The target was the putative Se/S carrier protein-like domain-containing protein from Ligilactobacillus salivarius.

Target sequence: MKKQPFTMIVFNSTHAAIEASEILKNNKQVNRIVNTPGKIENGCGLSIYVNDTNIDKITEPIQSFFDDKKVKAIYSGEKEGLSRSYTLVKEI

Starting antibody Fv, numbered sequentially along each chain: VH: EVKLLESGGGLVKPGGSLKLSCTASGIDLSQIWLSWVRQIPEKRLEWVASIGILDTIHYPDSVAGRFTISRDNVRNILYLQMSSLRSEDTALYYCARGYRLEYWGQGTLVTVSS VL: DIVMTQAAFSNPVTLGTSASISCRSTKSLLDEDGQYYAYWYLQKPGQSPQLLIYQLTKRNSGVPNRFSSSGSGTDFTLRISRVEAEDVGVYYCAQGNDDPRTFGGGTKLEIK

This is the structural model for those sequences.
């Protein structure tokens, strides 16, 4: 199976995740809301998953969420079939 | 009012070094894409360095190994350390903020001449 | 590297009429995330570049709606309706798809 890199953005609240996802969708950027994985700190809640490792492009439309401290953390990862791995790359 | 200000330009001989600074007021330089872009007077724009939100560093081949971009998030300052300077590095150097380069400074002139 | 090509000069325009500036890239600027990374900048005489358009069609804050941009794939057009004296300068297209980021050579807009 082909390994696919991804980015996950963890938000401080489910409302922030939903709002950010809608901004990205309105900007025509592909993203999904997912349940925050249990092995990530405070793994309850919602996160944004993107099949792209270019975080700077992805976050451009939601920069205010970083400025307003609505983003908690950024993870990078790889998907191979049903397996996923996560690495913390930034805490906000 | 957002303001970016470059400094550190000047006259230097080939093979020399300079360190450019970009300070900001009215806007935060942390946790965002930052770039240095240079311009030969009245000519083309050329990207020369960027540092991303995750501190990932990017250079074109023309400056790789000679220039080092860095930032100090506490002091809100972006730097460009230039070494092994060549005459073709003579340009006005701008700092710019954001992946879309939405804010630009006024530029600082670097002249490399024997 | 993605080469961005634009003509060095537009035809001189009469104040209050429309102008178009074209740009071509050597590769599609549609990214895997579904968005175009094509940009337009204006450099007025004696000033730094300023962002006009990002992500192909989006106007930067404070840019009048008489500036618009369209295109697809590798062909892009900036359109200025009702040209004003303050629009004089050099217009650069740029791409943010691939490293290295690259700019067109600039198109100078002149008023008759």
């Amino acid at each position: 199976m082909k390994k696919q890199p991804f980015t996950m953005i963890v938000f401080n609240s489910t409302h922030a995740a939903i709002e950010a996802s809608e901004i990205l969708k309105n900007n025509k950027q592909v993203n999904r809301i997912v349940n925050t994985p249990g092995k990530i700190e405070n793994g309850c809640g919602l996160s944004i998953y993107v099949n792209d490792t270019n975080i700077d492009k992805i976050t451009e439309p939601i920069q205010s969420f970083f400025d307003d401290k609505k983003v908690k953390a950024i993870y990078s990862g790889e998907k191979e079939g049903l397996s996923r791995s996560y690495t913390l790359v930034k805490e906000i | 009012e957002v303001k970016l200000l470059e400094s550190g330009g000047g006259l230097v001989k080939p093979g020399g070094s300079l360190k450019l600074s970009c300070t900001a007021s009215g806007i935060d330089l942390s946790q965002i894409w930052l770039s240095w872009v240079r311009q030969i007077p009245e000519k083309r724009l050329e990207w020369v360095a960027s540092i991303g939100i995750l501190d990932t560093i990017h250079y074109p081949d023309s400056v790789a190994g000679r220039f080092t971009i860095s930032r100090d998030n506490v002091r809100n300052i972006l730097y460009l350390q230039m070494s092994s300077l060549r005459s073709e590095d003579t340009a006005l150097y701008y700092c710019a903020r954001g992946y879309r380069l939405e804010y630009w400074g006024q530029g600082t002139l670097v002249t490399v001449s024997s | 590297d993605i080469v961005m090509t634009q003509a060095a000069f537009s035809n001189p325009v009469t104040l209050g009429t429309s102008a178009s500036i074209s740009c071509r890239s050597t590769k599609s600027l549609l990214d895997e995330d579904g968005q175009y990374y094509a940009y337009w900048y204006l450099q007025k005489p004696g000033q730094s570049p300023q962002l006009l358009i990002y992500q192909l069609t989006k106007r930067n804050s404070g840019v009048p709606n008489r500036f618009s941009s369209s295109g697809s794939g590798t062909d892009f057009t900036l359109r200025i309706s009702r040209v004003e004296a303050e629009d004089v300068g050099v217009y650069y297209c740029a791409q943010g798809n691939d490293d290295p980021r690259t700019f067109g050579g600039g198109t100078k807009l002149e008023i008759k």

The structures and binding effects described here were all computed, and however plausible, none was measured.

The first mutant was VH Gly52Ser, at a CDR-H2 glycine that only grazed target Asp56. It was predicted to be strongly deleterious, and no reliable complex was obtained. So faint a contact did not explain the result, though the surrounding loops may have accommodated serine poorly.

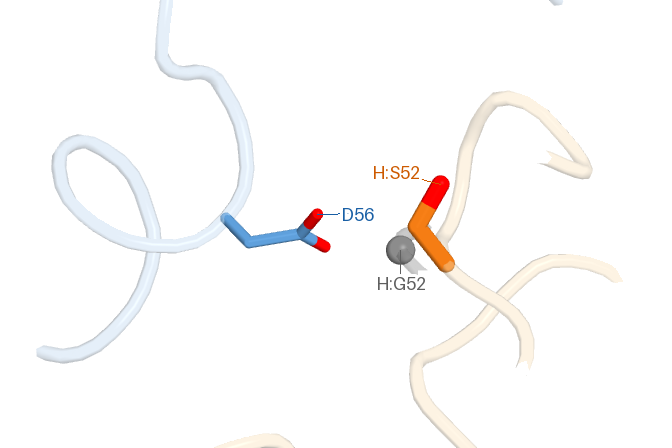
VH Gly52Ser beside target Asp56, with the old side chain in gray, the new one in orange and target residues in blue. Dashes in these pictures mark polar contacts in a single prediction; some don't hold up in repeat predictions, and the text doesn't count them.

VH Ser30Asp/Gln31Leu/Gly52Ser paired that substitution with two in CDR-H1, where Ser30 had no stable contact and Gln31 lay against target Lys90 and Ile92. The mutant ranked far worse than the start. Its binding mode was uncertain, and since Gly52Ser alone had done the same, little could be learned about the other two.

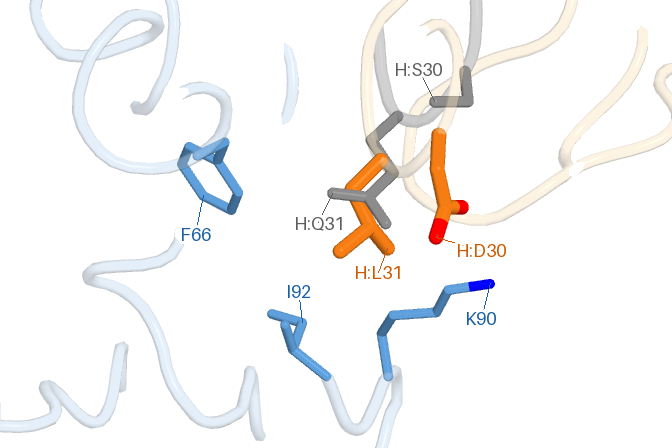
VH Gln31Leu and Ser30Asp with target Phe66, Lys90 and Ile92.

In VH Arg97Tyr with VL Glu32Asp/Gly34Ser, the arginine had brushed target Asp67, while neither VL residue had a lasting contact. The combination was predicted to be deleterious. VH Tyr97 packed and hydrogen-bonded with Asp67, and VL Ser34 just reached target Lys28. However, VL Asp31 lost its salt bridge to target Lys57, and VL Gln55 and Lys58 lost contacts with target Asn27. These losses may have outweighed the new bond.

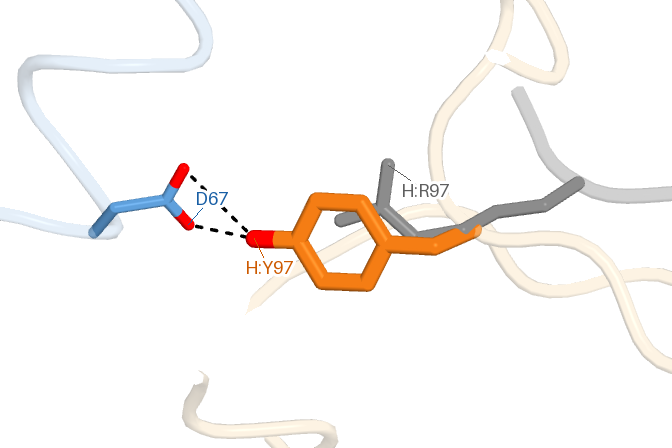
VH Arg97Tyr with target Asp67.

VH Gly52Trp/Arg97Gln with VL Tyr37Ile altered the light contacts with target Asp56 and Asp67, along with a tyrosine that rested on target Lys57. This mutant ranked far below the start and could not be placed reliably. Tryptophan might have crowded the glycine's position, but its effect was not separable from the others.

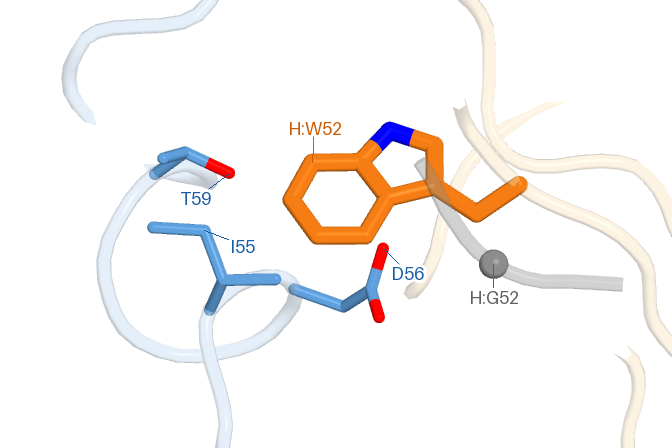
VH Gly52Trp, overlaid on the earlier pose, with target Ile55, Asp56 and Thr59.

VH Leu54Tyr/Arg97Lys was combined with VL Gln35Glu. Leu54 had packed against target Ile55 and Val89, and Arg97 had skimmed target Asp67. Gln35 had touched target Gln29 and hydrogen-bonded to the backbone of target Asn27. The set was predicted to be highly damaging, leaving no dependable pose. Tyrosine may have been too large for the aliphatic patch, and glutamate could not replace the amide as a hydrogen-bond donor.

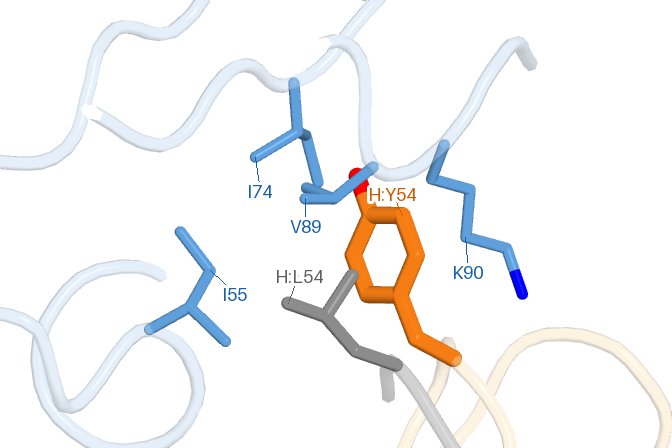
VH Leu54Tyr, overlaid on the earlier pose, with target Ile55, Ile74, Val89 and Lys90.

VL Tyr37Asp changed only the CDR-L1 ring that lay against target Lys57. It ranked far worse, with no trustworthy complex. Although a negative charge might seem to suit lysine, aspartate was probably too short to preserve the packing along that side chain.

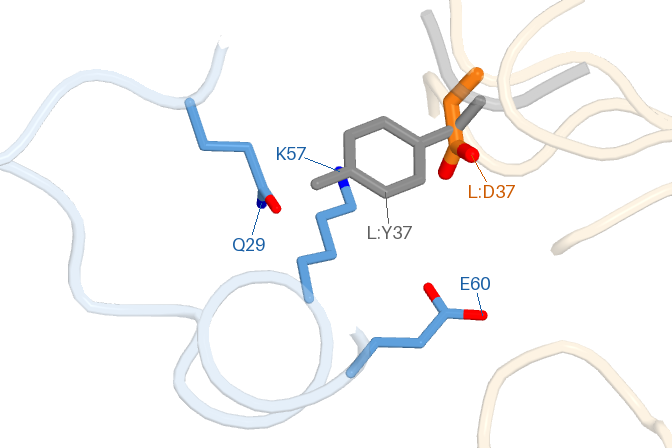
VL Tyr37Asp, overlaid on the earlier pose, with target Gln29, Lys57 and Glu60.

Another mutant joined VH Ile53Tyr/Tyr99Ser to VL Asp33Lys. Ile53 had packed on target Ile55 and Phe66, with backbone hydrogen bonds to target Asp56 and Lys90. Tyr99 had covered target Asp56, Lys57 and Glu60, and Asp33 had sat near the like-charged target Asp52. The prediction was strongly deleterious, and the pose was unresolved. Any relief of repulsion was perhaps outweighed by crowding at VH 53 or the missing ring at VH 99.

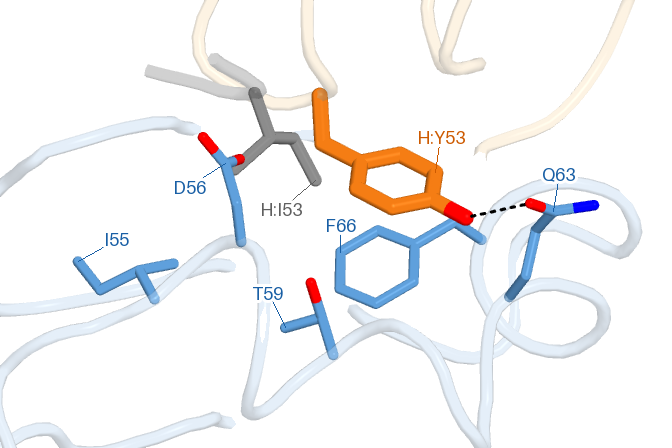
VH Ile53Tyr with target Ile55, Asp56, Thr59, Gln63 and Phe66.

VH Arg97Asn with VL Tyr54Lys/Asn97Trp replaced residues in marginal contact with target Asp67 and Glu60, respectively, and an asparagine joined to target Lys57 by a backbone hydrogen bond. It ranked far worse and gave no convincing complex. The bulky tryptophan might have disturbed the fit around Lys57, though any of the three could have been responsible.

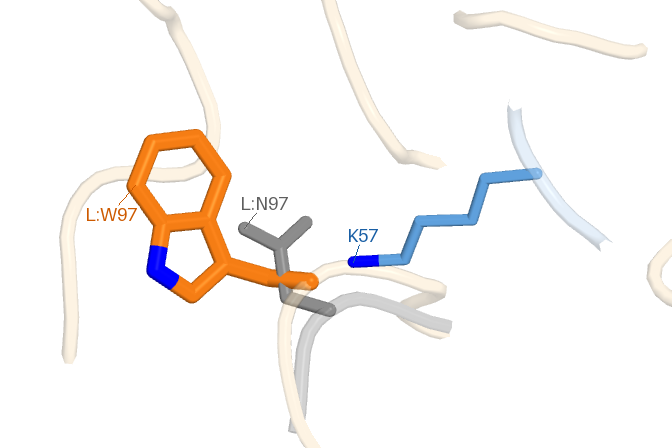
VL Asn97Trp, overlaid on the earlier pose, with target Lys57.

VL Lys58Phe exchanged a CDR-L2 lysine that packed and hydrogen-bonded with target Asn27. The substitution was predicted to be neutral, so the start remained the running best. The ring lay against target Asn26 and Asn27, and VL Gln35 gained packing on target Lys28. This apparently offset the loss of hydrogen bonds to Asn27 from both the lysine and VL Gln55.

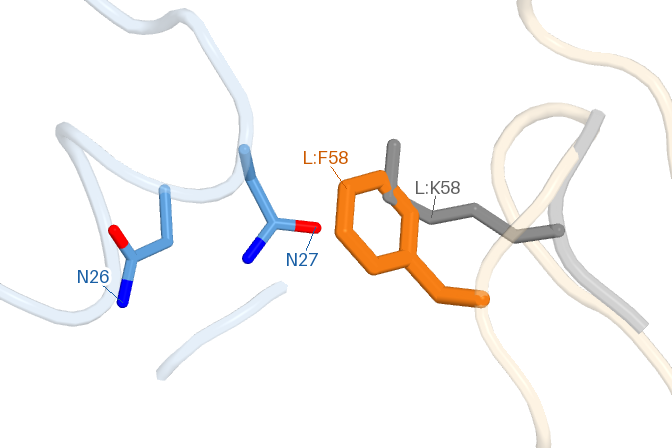
VL Lys58Phe with target Asn26 and Asn27.

VH Ser30Asp/Trp33Pro/Ile53Leu changed the uncontacted serine, a tryptophan resting on target Asp56, and the isoleucine against target Ile55 and Phe66. It was predicted to be beneficial and became the running best. Asp30 formed a backbone hydrogen bond with target Lys90, and Pro33 still packed on Asp56. Leu53 gave up its own bond to Lys90 but kept the one to Asp56, and extended its packing to target Ile74. Leucine's shape may have suited this hydrophobic patch better, although no substitution was tested alone.

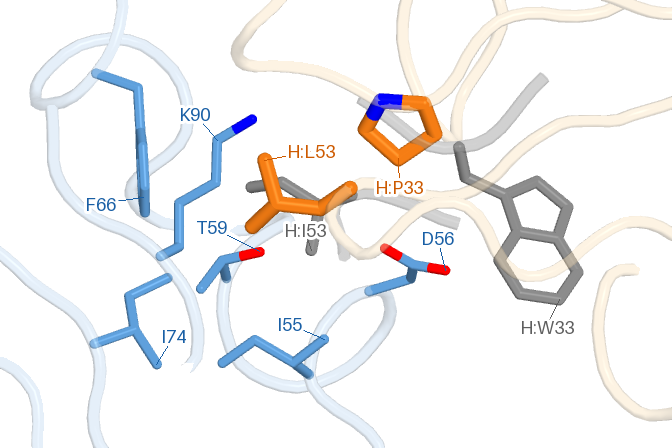
VH Ile53Leu and Trp33Pro with target Ile55, Asp56, Thr59, Phe66, Ile74 and Lys90.

On this background, VH Arg100Trp replaced a CDR-H3 arginine that packed on target Glu60 and hydrogen-bonded to its backbone. The mutant ranked far worse than the running best. Tryptophan packed on target Glu60 and Pro61, and VH Gln31 and Tyr99 gained backbone hydrogen bonds, but the arginine's bond disappeared, as did that from VL Tyr39 to Glu60. VH Glu102 also came close to Glu60. This acidic site probably needed a positive, hydrogen-bonding partner more than extra surface.

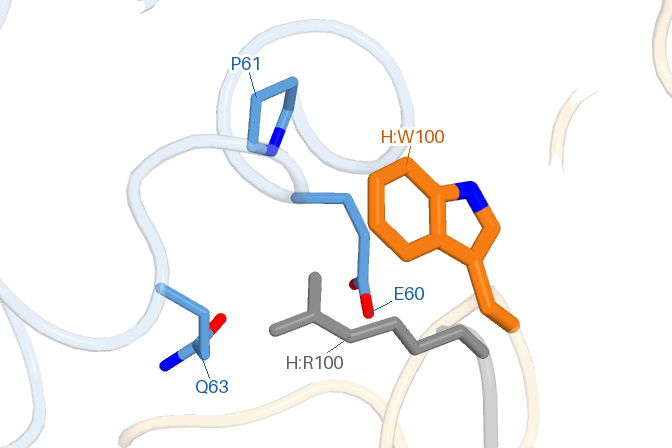
VH Arg100Trp with target Glu60, Pro61 and Gln63.

VH Ile32Ser shortened a side chain that packed against target Gln63. It was predicted to be advantageous and was carried forward. Serine itself hardly touched Gln63, but VH Gln31 gained a backbone hydrogen bond to that residue and VH Arg97 packed against it, while VH Glu102 lost its bond there. VH Arg71 also no longer sat near the like-charged target Lys90. The smaller residue seemingly let its neighbours settle around Gln63.

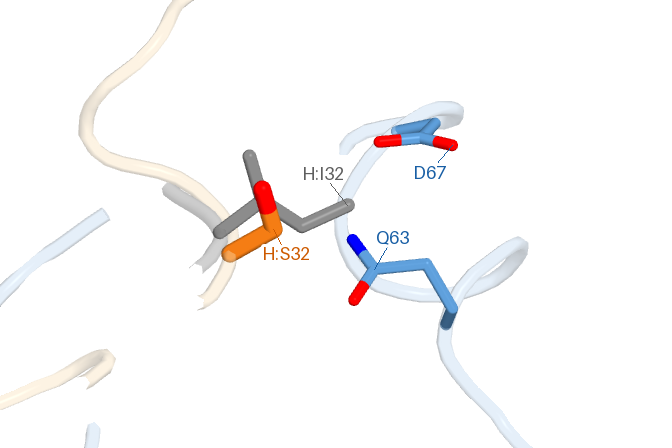
VH Ile32Ser with target Gln63 and Asp67.

VH Gln31Leu was then combined with VL Tyr37Glu/Lys58Phe. Gln31 had the backbone bond to target Gln63 and packed on target Ile92. Tyr37 packed on target Lys57 and hydrogen-bonded to target Gln29, and Lys58 still engaged target Asn27. The mutant was predicted to be tolerated, ranking about level, and was not kept. Leu31 added packing on target Phe66, and VH Asp30 formed a salt bridge with target Lys90. Glu37 and Phe58 kept their packing without the hydrogen bonds, and VH Asp28 lost a salt bridge to target Lys69, so gains and losses may have cancelled. Glutamate's extra length might explain why it held against Lys57 where aspartate had fared badly.

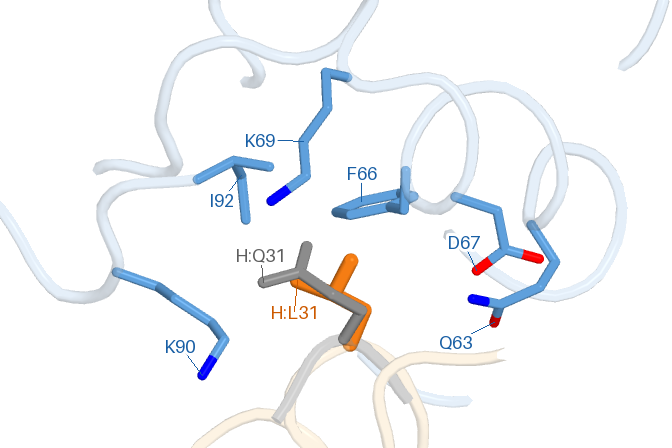
VH Gln31Leu with target Gln63, Phe66, Asp67, Lys69, Lys90 and Ile92.

VH Ser32Tyr/Tyr99Asp with VL Lys58Arg changed the serine beside target Gln63, the ring over target Asp56, Lys57 and Glu60, and the lysine at target Asn27. A severely damaging effect was predicted, with no credible pose. Likely contributors were the return of bulk at VH 32 and a negative charge at VH 99, between acidic target residues.

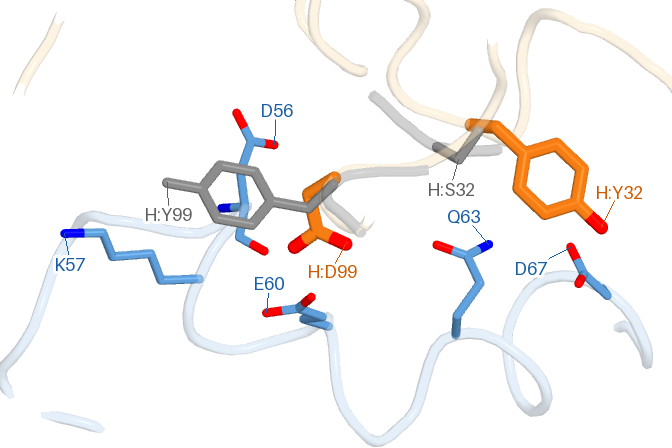
VH Tyr99Asp and Ser32Tyr, overlaid on the earlier pose, with target Asp56, Lys57, Glu60, Gln63 and Asp67.

VH Gln31Leu/Gly52Ser with VL Lys58Phe revisited the glutamine at target Gln63 and Ile92, the glycine grazing target Asp56, and the lysine bonded to target Asn27. It ranked better and became the running best. Leu31 kept the backbone bond and packed on target Phe66, Lys69 and Ile92, a largely nonpolar surface that plausibly suited leucine. Phe58 lay against Asn27, and VL Gln35 traded a bond to Asn27 for one to the backbone of target Lys28. VH Asp30 gained the salt bridge to target Lys90, although VH Arg71 was again near that lysine.

Ser52 still only brushed Asp56, so its contacts did not explain why a substitution predicted to be so damaging earlier was accommodated here. The intervening changes, such as the smaller VH Pro33, might have made room. No single substitution could be credited with the gain.

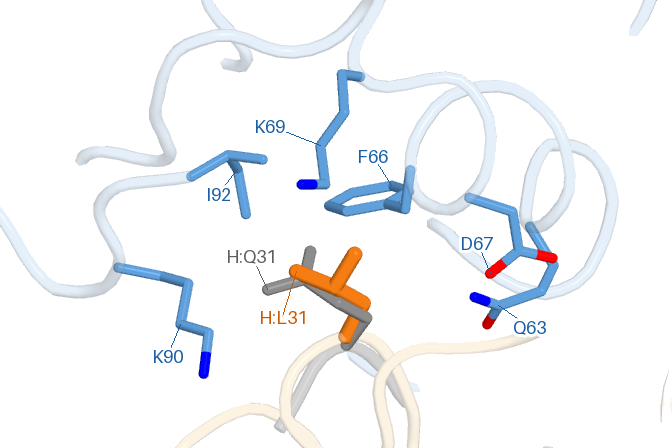
VH Gln31Leu with target Gln63, Phe66, Asp67, Lys69, Lys90 and Ile92.

VH Asp30Arg/Ser52Val/Arg97His replaced the aspartate paired with target Lys90, the serine near target Asp56, and an arginine that now packed on target Gln63 and formed a salt bridge with target Asp67. It ranked far worse than the running best, and no pose could be assigned with confidence. Reversing one charge and largely removing another probably broke both salt bridges, and the branched valine may have added crowding.

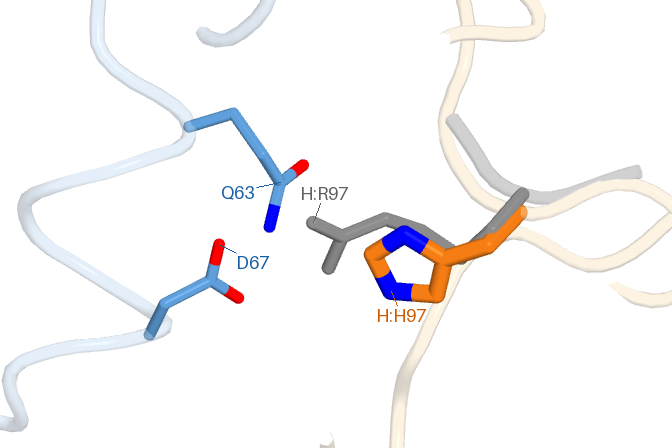
VH Arg97His, overlaid on the earlier pose, with target Gln63 and Asp67.

The best design overall carried VH Ser30Asp/Gln31Leu/Ile32Ser/Trp33Pro/Gly52Ser/Ile53Leu and VL Lys58Phe. It ranked far better than the start, with a confidently predicted interface.

Final sequence: VH: EVKLLESGGGLVKPGGSLKLSCTASGIDLDLSPLSWVRQIPEKRLEWVASISLLDTIHYPDSVAGRFTISRDNVRNILYLQMSSLRSEDTALYYCARGYRLEYWGQGTLVTVSS VL: DIVMTQAAFSNPVTLGTSASISCRSTKSLLDEDGQYYAYWYLQKPGQSPQLLIYQLTFRNSGVPNRFSSSGSGTDFTLRISRVEAEDVGVYYCAQGNDDPRTFGGGTKLEIK

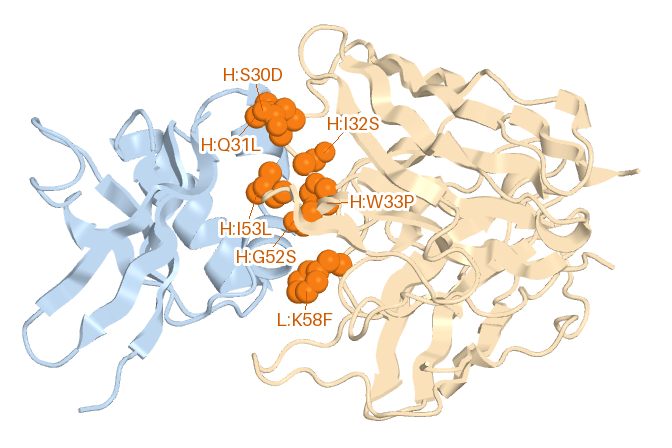
The whole final complex, with the target in pale blue, the binder in pale orange and side chains that differ from the start as orange spheres.

Overall, the predictions favored medium aliphatic side chains at VH 31, 53 and 54, against target Ile55, Phe66, Val89 and Ile92. They also favored complementary charges: VH Asp30 at target Lys90, VH Arg97 at target Asp67, VH Arg100 at target Glu60, and VL Asp31 at target Lys57. Tyrosines at VH 99 and VL 37 supplied packing around Lys57, while VL Tyr39 and Gln55 hydrogen-bonded to Glu60. Small residues suited VH 32 and 33, serine at VH 52 depended on its background, and VL 58 accepted lysine or phenylalanine.

The clearest substitutions to avoid were VH Arg100Trp and VL Tyr37Asp, each predicted to be strongly damaging alone. Aromatic bulk at VH 32 or 52–54, and loss of VH Arg97 or Tyr99, were also disfavored, though only ever tested alongside other changes.